Scientist: What is the target, and where is the site?

Colleague: It is a nucleotidyltransferase domain-containing protein from Bacillota, possibly just one domain of it. The site spans strands, helices and loops, mixing aromatic and charged side chains. All structures and outcomes here are computed, not measured.

Scientist: Here is the target: MYVWNREGGTAVCTKNDLKTILKKITAVYRSVYGEDIVKIVLYGSYARGDYQNDPDIDVVAIVRGERQDLQERLKKVWDVSSDLELEYETIVSPTVIPFGEYEKYKDDLPYYRNIQNEGVDIVA

And the starting minibinder, our first reference: PPLSDPEVEAYVVKPLARKFKKYGLTVKETRKALFELYEKNPEMFRESFYALAEEVLEEMAAQ

The first step is E to F at position 7, in the binder's first helix. E7 lies against target Y111 and Y112.

Colleague: It ranks far worse, with no reliable pose. Despite the neighboring tyrosines, this spot may not suit a bulky, nonpolar ring.

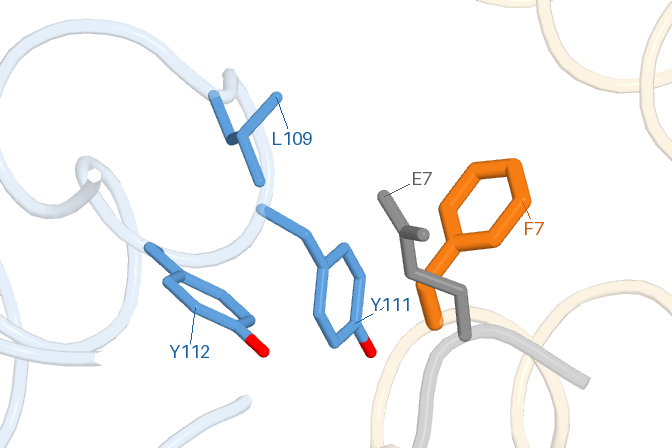
E to F at position 7 near target Y111 and Y112, with the old side chain gray, the new one orange and target residues blue. Throughout, dashed lines are the polar contacts of just the one model drawn; a bond that most other predictions lack is treated as absent in the text.

Scientist: What about S to W at position 4, E to L at position 7 and Y to W at position 11? Loop residue S4 hydrogen-bonds to target Y112, E7 touches both tyrosines, and Y11 hydrogen-bonds to the target's Y111 backbone.

Colleague: Predicted binding is much weaker, and the placement is uncertain. Added bulk and lost hydrogen bonds could both contribute.

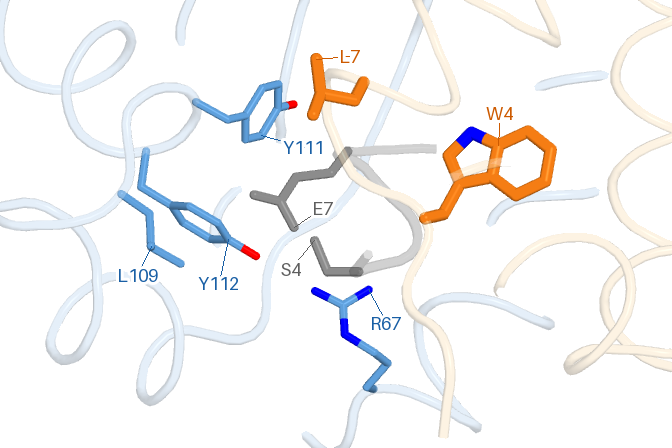
S to W at position 4 and E to L at position 7, overlaid on the earlier pose near target R67, Y111 and Y112.

Scientist: In the second helix, take R to K at position 31 and F to Y at position 35. Both original residues rest on target W78, and R31 forms a salt bridge with target E85.

Colleague: That ranks far lower and yields no dependable pose. Lysine keeps the charge but lacks arginine's flat guanidinium, while tyrosine adds a polar hydroxyl. Either might disturb packing on the tryptophan.

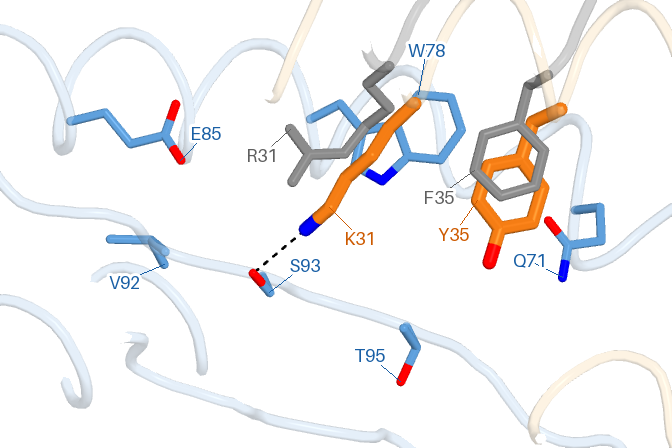
R to K at position 31 and F to Y at position 35, with target W78 and E85.

Scientist: And P to L at position 6, R to S at position 18 and R to M at position 31? P6 touches target R67, T95 and Y111. R18 pairs with target D56 and touches I91, while R31 meets W78 and E85.

Colleague: This is a much poorer predicted binder, with no clear placement. Removing positive charges that face target carboxylates is a plausible cause.

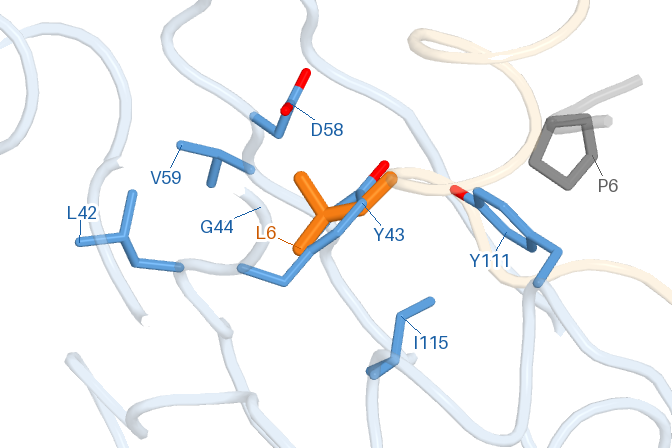
P to L at position 6, overlaid on the earlier pose near target Y43, D58 and Y111.

Scientist: Suppose the only edit is F to L at position 35, where the ring lies on target W78.

Colleague: It ranks worse. L35 makes no lasting target contact, and binder R31 loses its salt bridge as other contacts shift. Leucine probably lacks the reach and flat face to cover the tryptophan.

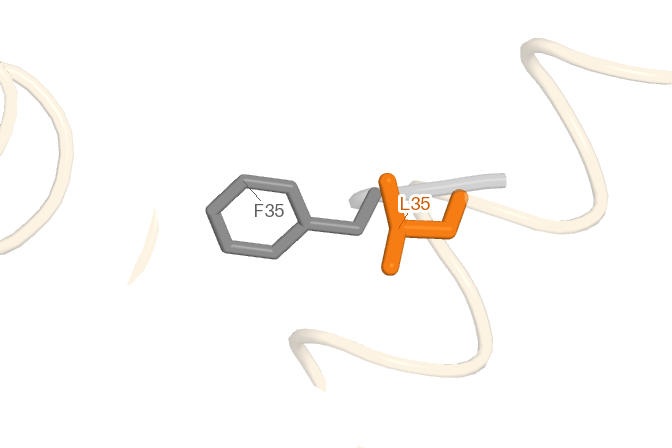
F to L at position 35, with the old binder overlaid on the new pose and no target residue close enough to draw.

Scientist: How about R to K at position 18 and V to I at position 27? R18 pairs with target D56, V27 touches target E85, and both contact I91.

Colleague: The pair is predicted to weaken binding. K18 keeps the arginine's partners, while I27 trades its packing for a backbone hydrogen bond to target E85. Binder E9 and K14 lose contact with target S93, so a small shift in seating may be responsible.

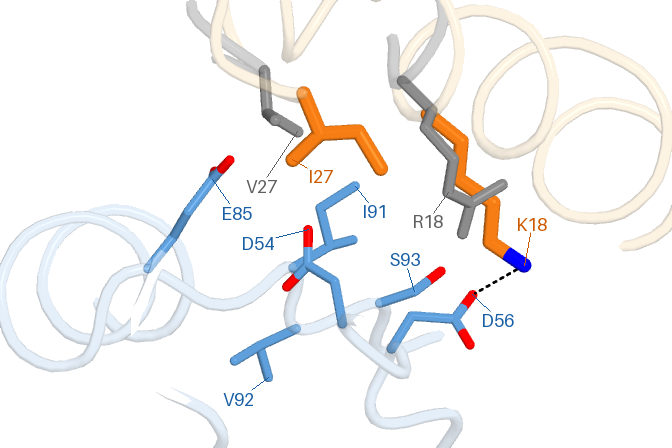
R to K at position 18 and V to I at position 27, with target D56, E85 and I91.

Scientist: Consider A to V at position 10, R to S at position 31 and F to K at position 35. A10 touches target Y111, R31 and F35 cover target W78, and R31 pairs with E85.

Colleague: The design ranks far worse and has no trustworthy pose. Stripping the cover from target W78 could explain it, though the valine may contribute.

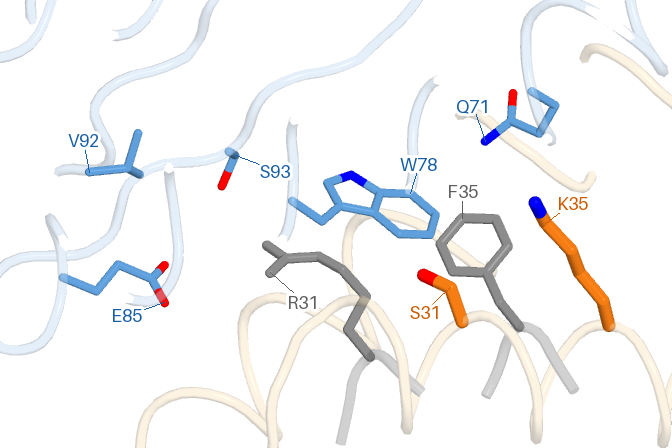
R to S at position 31 and F to K at position 35, with target W78 and E85.

Scientist: What of S to L at position 4 and P to E at position 6? S4 hydrogen-bonds to target Y112, and P6 touches target R67, T95 and Y111.

Colleague: This ranks better and becomes the reference. L4 lies against target R67 and Y112. E6 forms a salt bridge with R67, hydrogen-bonds to Y112, and packs against T95, I97 and both tyrosines. Glutamate seems to supply the polar bonding while leucine adds nonpolar cover, though their shares are unknown. Binder R31 loses its salt bridge here too, so that loss alone need not lower a ranking.

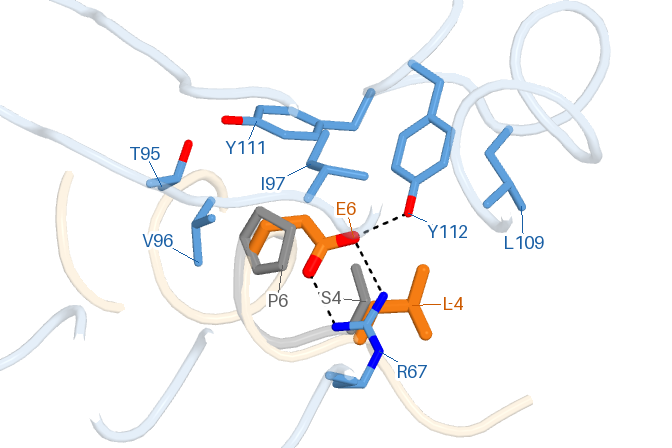
S to L at position 4 and P to E at position 6, with target R67, T95, I97, Y111 and Y112.

Scientist: From there, take E to Q at position 6 and Y to V at position 11. E6 has those contacts, and Y11 now packs on target Y111 besides bonding to its backbone.

Colleague: It is predicted to bind far worse, with its position unresolved. Glutamine cannot form the salt bridge, and valine lacks tyrosine's reach. Either could matter.

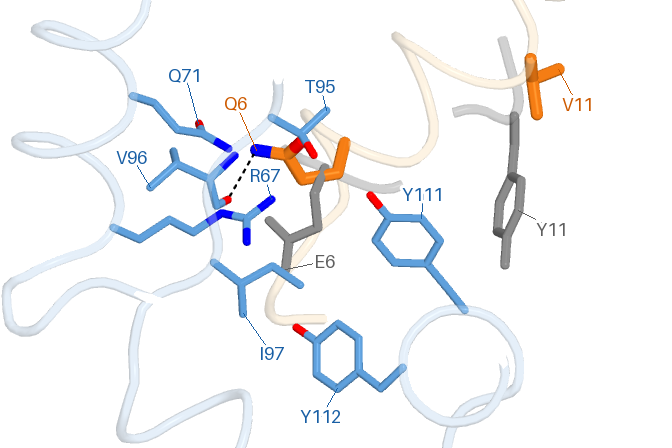
E to Q at position 6 and Y to V at position 11, with target R67, Y111 and Y112.

Scientist: What about K to E at position 40? This second-helix lysine has no stable target contact.

Colleague: It ranks higher, so the reference now carries E40. The glutamate also makes no lasting contact. Binder E9 regains its hydrogen bond to target S93 and R31 bonds to the target's V92 backbone, while other contacts disappear. The effect is presumably indirect.

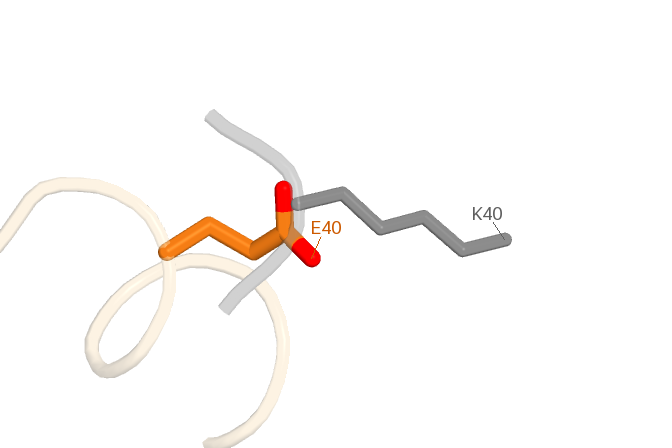
K to E at position 40, with the old binder overlaid on the new pose and no target residue close enough to draw.

Scientist: Then Y to E at position 23, F to D at position 45 and R to E at position 46, in the first helix, a loop and the third helix. None steadily touches the target.

Colleague: Together they give a better predicted binder, and all join the reference. The new residues also stay off the interface. Binder K14 gains packing against target S93, but contacts hardly explain the result.

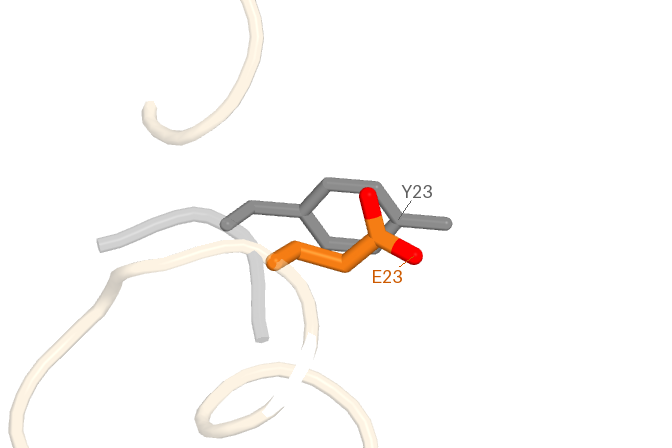
Y to E at position 23, with no target residue close enough to draw.

Scientist: And A to E at position 17 with R to Y at position 31? A17 grazes target I91. R31 currently engages target W78, E85 and the V92 backbone.

Colleague: That ranks far lower, without a convincing pose. Tyrosine cannot replace the salt bridge, and the glutamate may sit poorly beside a nonpolar isoleucine.

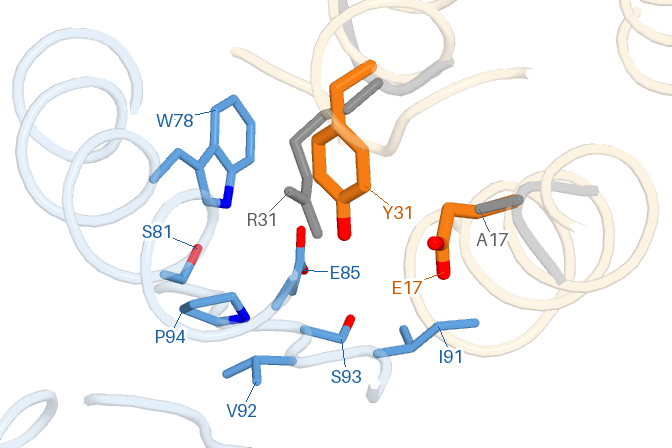
A to E at position 17 and R to Y at position 31, overlaid on the earlier pose near target W78, E85 and I91.

Scientist: Take D to Y at position 5, K to R at position 14 and R to V at position 31. D5 pairs with target R67 and touches Q71. K14 pairs with target D56 and D58 and touches S93. R31 has the same partners as before.

Colleague: Predicted binding weakens greatly, and no pose is credible. Charge pairs are removed from both helices, which may be the cause.

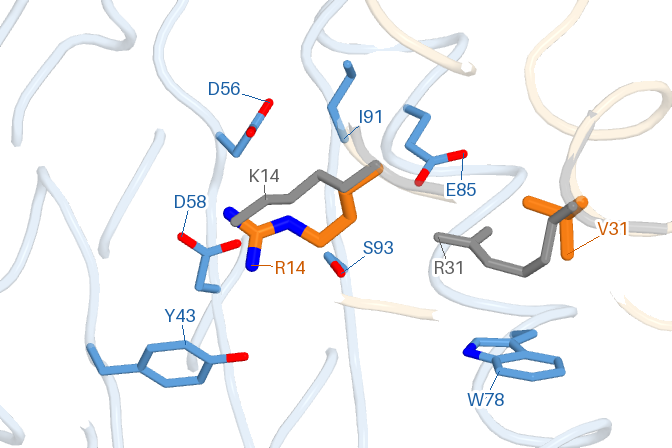
K to R at position 14 and R to V at position 31, overlaid on the earlier pose near target D56, D58, W78 and E85.

Scientist: What about E to Q at position 7, A to M at position 10 and R to Q at position 31? E7 now only brushes target Y111, A10 rests on it, and R31 engages target W78, E85 and V92.

Colleague: It ranks worse. Q7 has no lasting contact, and M10 extends to target Y43, D58 and T95. Q31 keeps only W78. Binder Y11 loses its packing on target Y111, so methionine may crowd its neighbors, and the lost arginine bonds may also count.

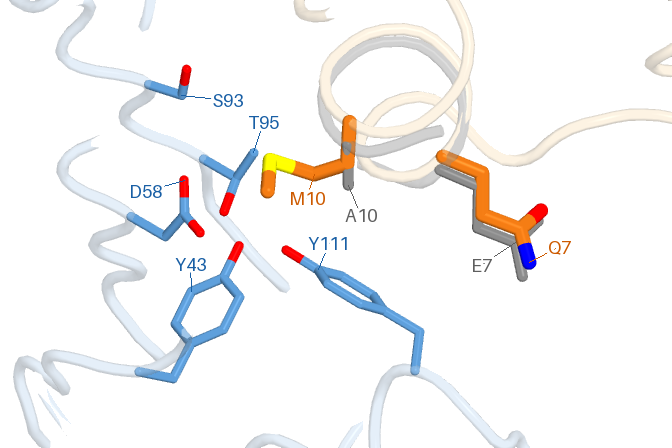
E to Q at position 7 and A to M at position 10, with target Y43, D58, T95 and Y111.

Scientist: Consider L to Q at position 4, E to M at position 9 and E to R at position 39. L4 touches target R67 and Y112, E9 hydrogen-bonds to target S93 and touches T95, and E39 skims target K75.

Colleague: The result is a far poorer predicted binder. Q4 loses target Y112, M9 packs against W78, S93 and T95 without the hydrogen bond, and R39 just grazes Q71. The extra packing apparently cannot offset these losses.

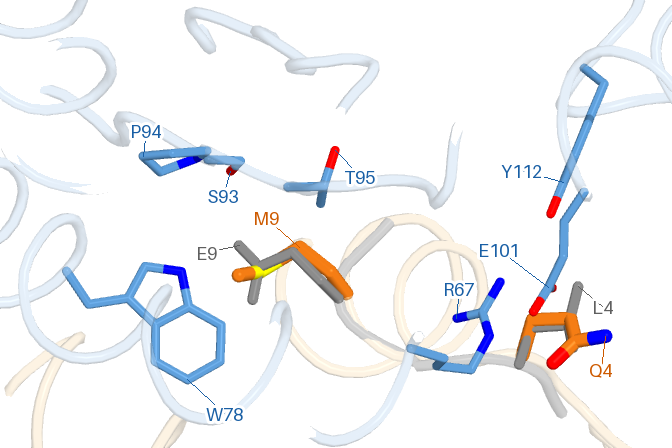
L to Q at position 4 and E to M at position 9, with target R67, W78, S93 and Y112.

Scientist: How about L to M at position 4 and K to R at position 14? L4 covers target R67 and Y112, while K14 meets target D56, D58 and S93.

Colleague: That ranks lower. M4 leaves target R67 and lies against Y105, L109 and Y112. R14 keeps the salt bridges but loses S93. Since the charge is preserved, shape probably matters at one position or both.

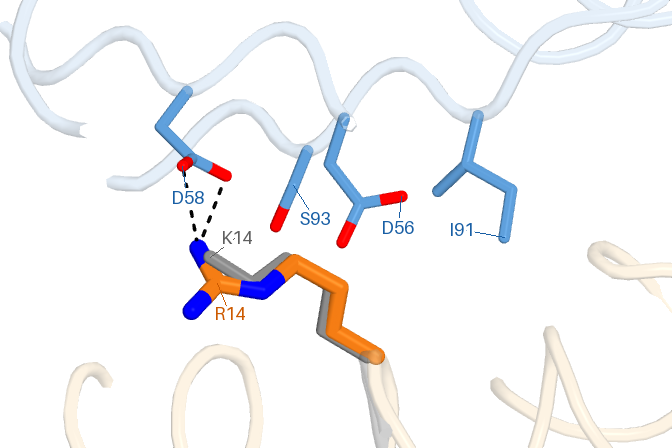
K to R at position 14, with target D56, D58 and S93.

Scientist: And K to Y at position 14 alone, replacing the partner of target D56 and D58?

Colleague: It is predicted to bind much worse, with no reliable placement. A neutral, bulky ring likely leaves those aspartates without a compensating charge.

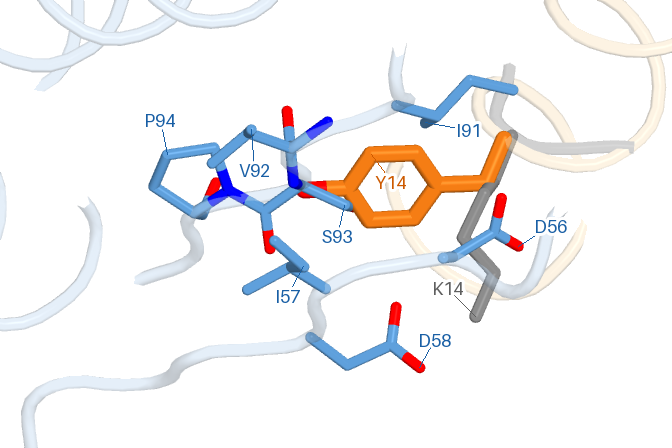
K to Y at position 14, overlaid on the earlier pose near target D56, D58 and S93.

Scientist: What of E to K at position 9? The glutamate hydrogen-bonds to target S93 and touches T95.

Colleague: The design ranks far worse, and its pose is uncertain. Lysine reverses the charge and, like methionine, cannot reproduce the carboxylate's hydrogen bonding, which may be the problem.

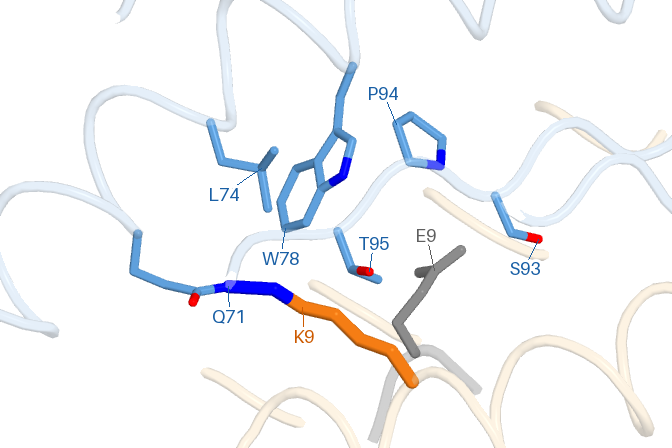
E to K at position 9, with target W78, S93 and T95.

Scientist: Take L to Y at position 4 and V to R at position 27. L4 touches target R67 and Y112, and V27 touches target E85.

Colleague: This ranks far lower, with no dependable pose. Arginine could in principle pair with target E85, but either larger side chain may fit poorly.

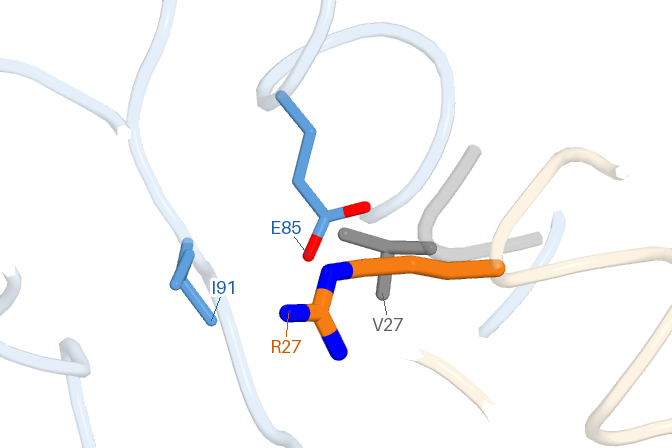
V to R at position 27, with target E85 and I91.

Scientist: Which design is best overall?

Colleague: The reference carrying L4, E6, E23, E40, D45 and E46. It is predicted to bind far better than the start, with a confidently modelled interface: PPLLDEEVEAYVVKPLARKFKKEGLTVKETRKALFELYEENPEMDEESFYALAEEVLEEMAAQ

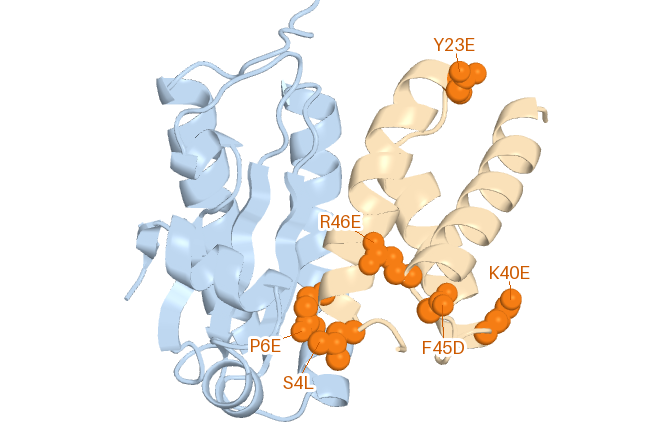
The final complex, with the target pale blue, the binder pale orange and side chains that differ from the start as orange spheres.

Scientist: So what does this target want from a binder?

Colleague: The predictions favor acidic D5 and E6 facing target R67, with L4 against target Y112, and small A10 and aromatic Y11 at target Y111. They favor E9 bonding to target S93, and basic K14 and R18 facing the target's D54, D56 and D58. In the second helix, they favor compact V27, R31 between target W78 and E85, and F35 on W78. Acidic residues away from the interface also rank well, for unclear reasons.

The clearest things to avoid are phenylalanine at binder position 7, lysine at 9, tyrosine at 14 and leucine at 35, each tested alone. Every design replacing R31 also ranks lower, though always with other edits, so keeping that arginine is a well-supported inference rather than an isolated result.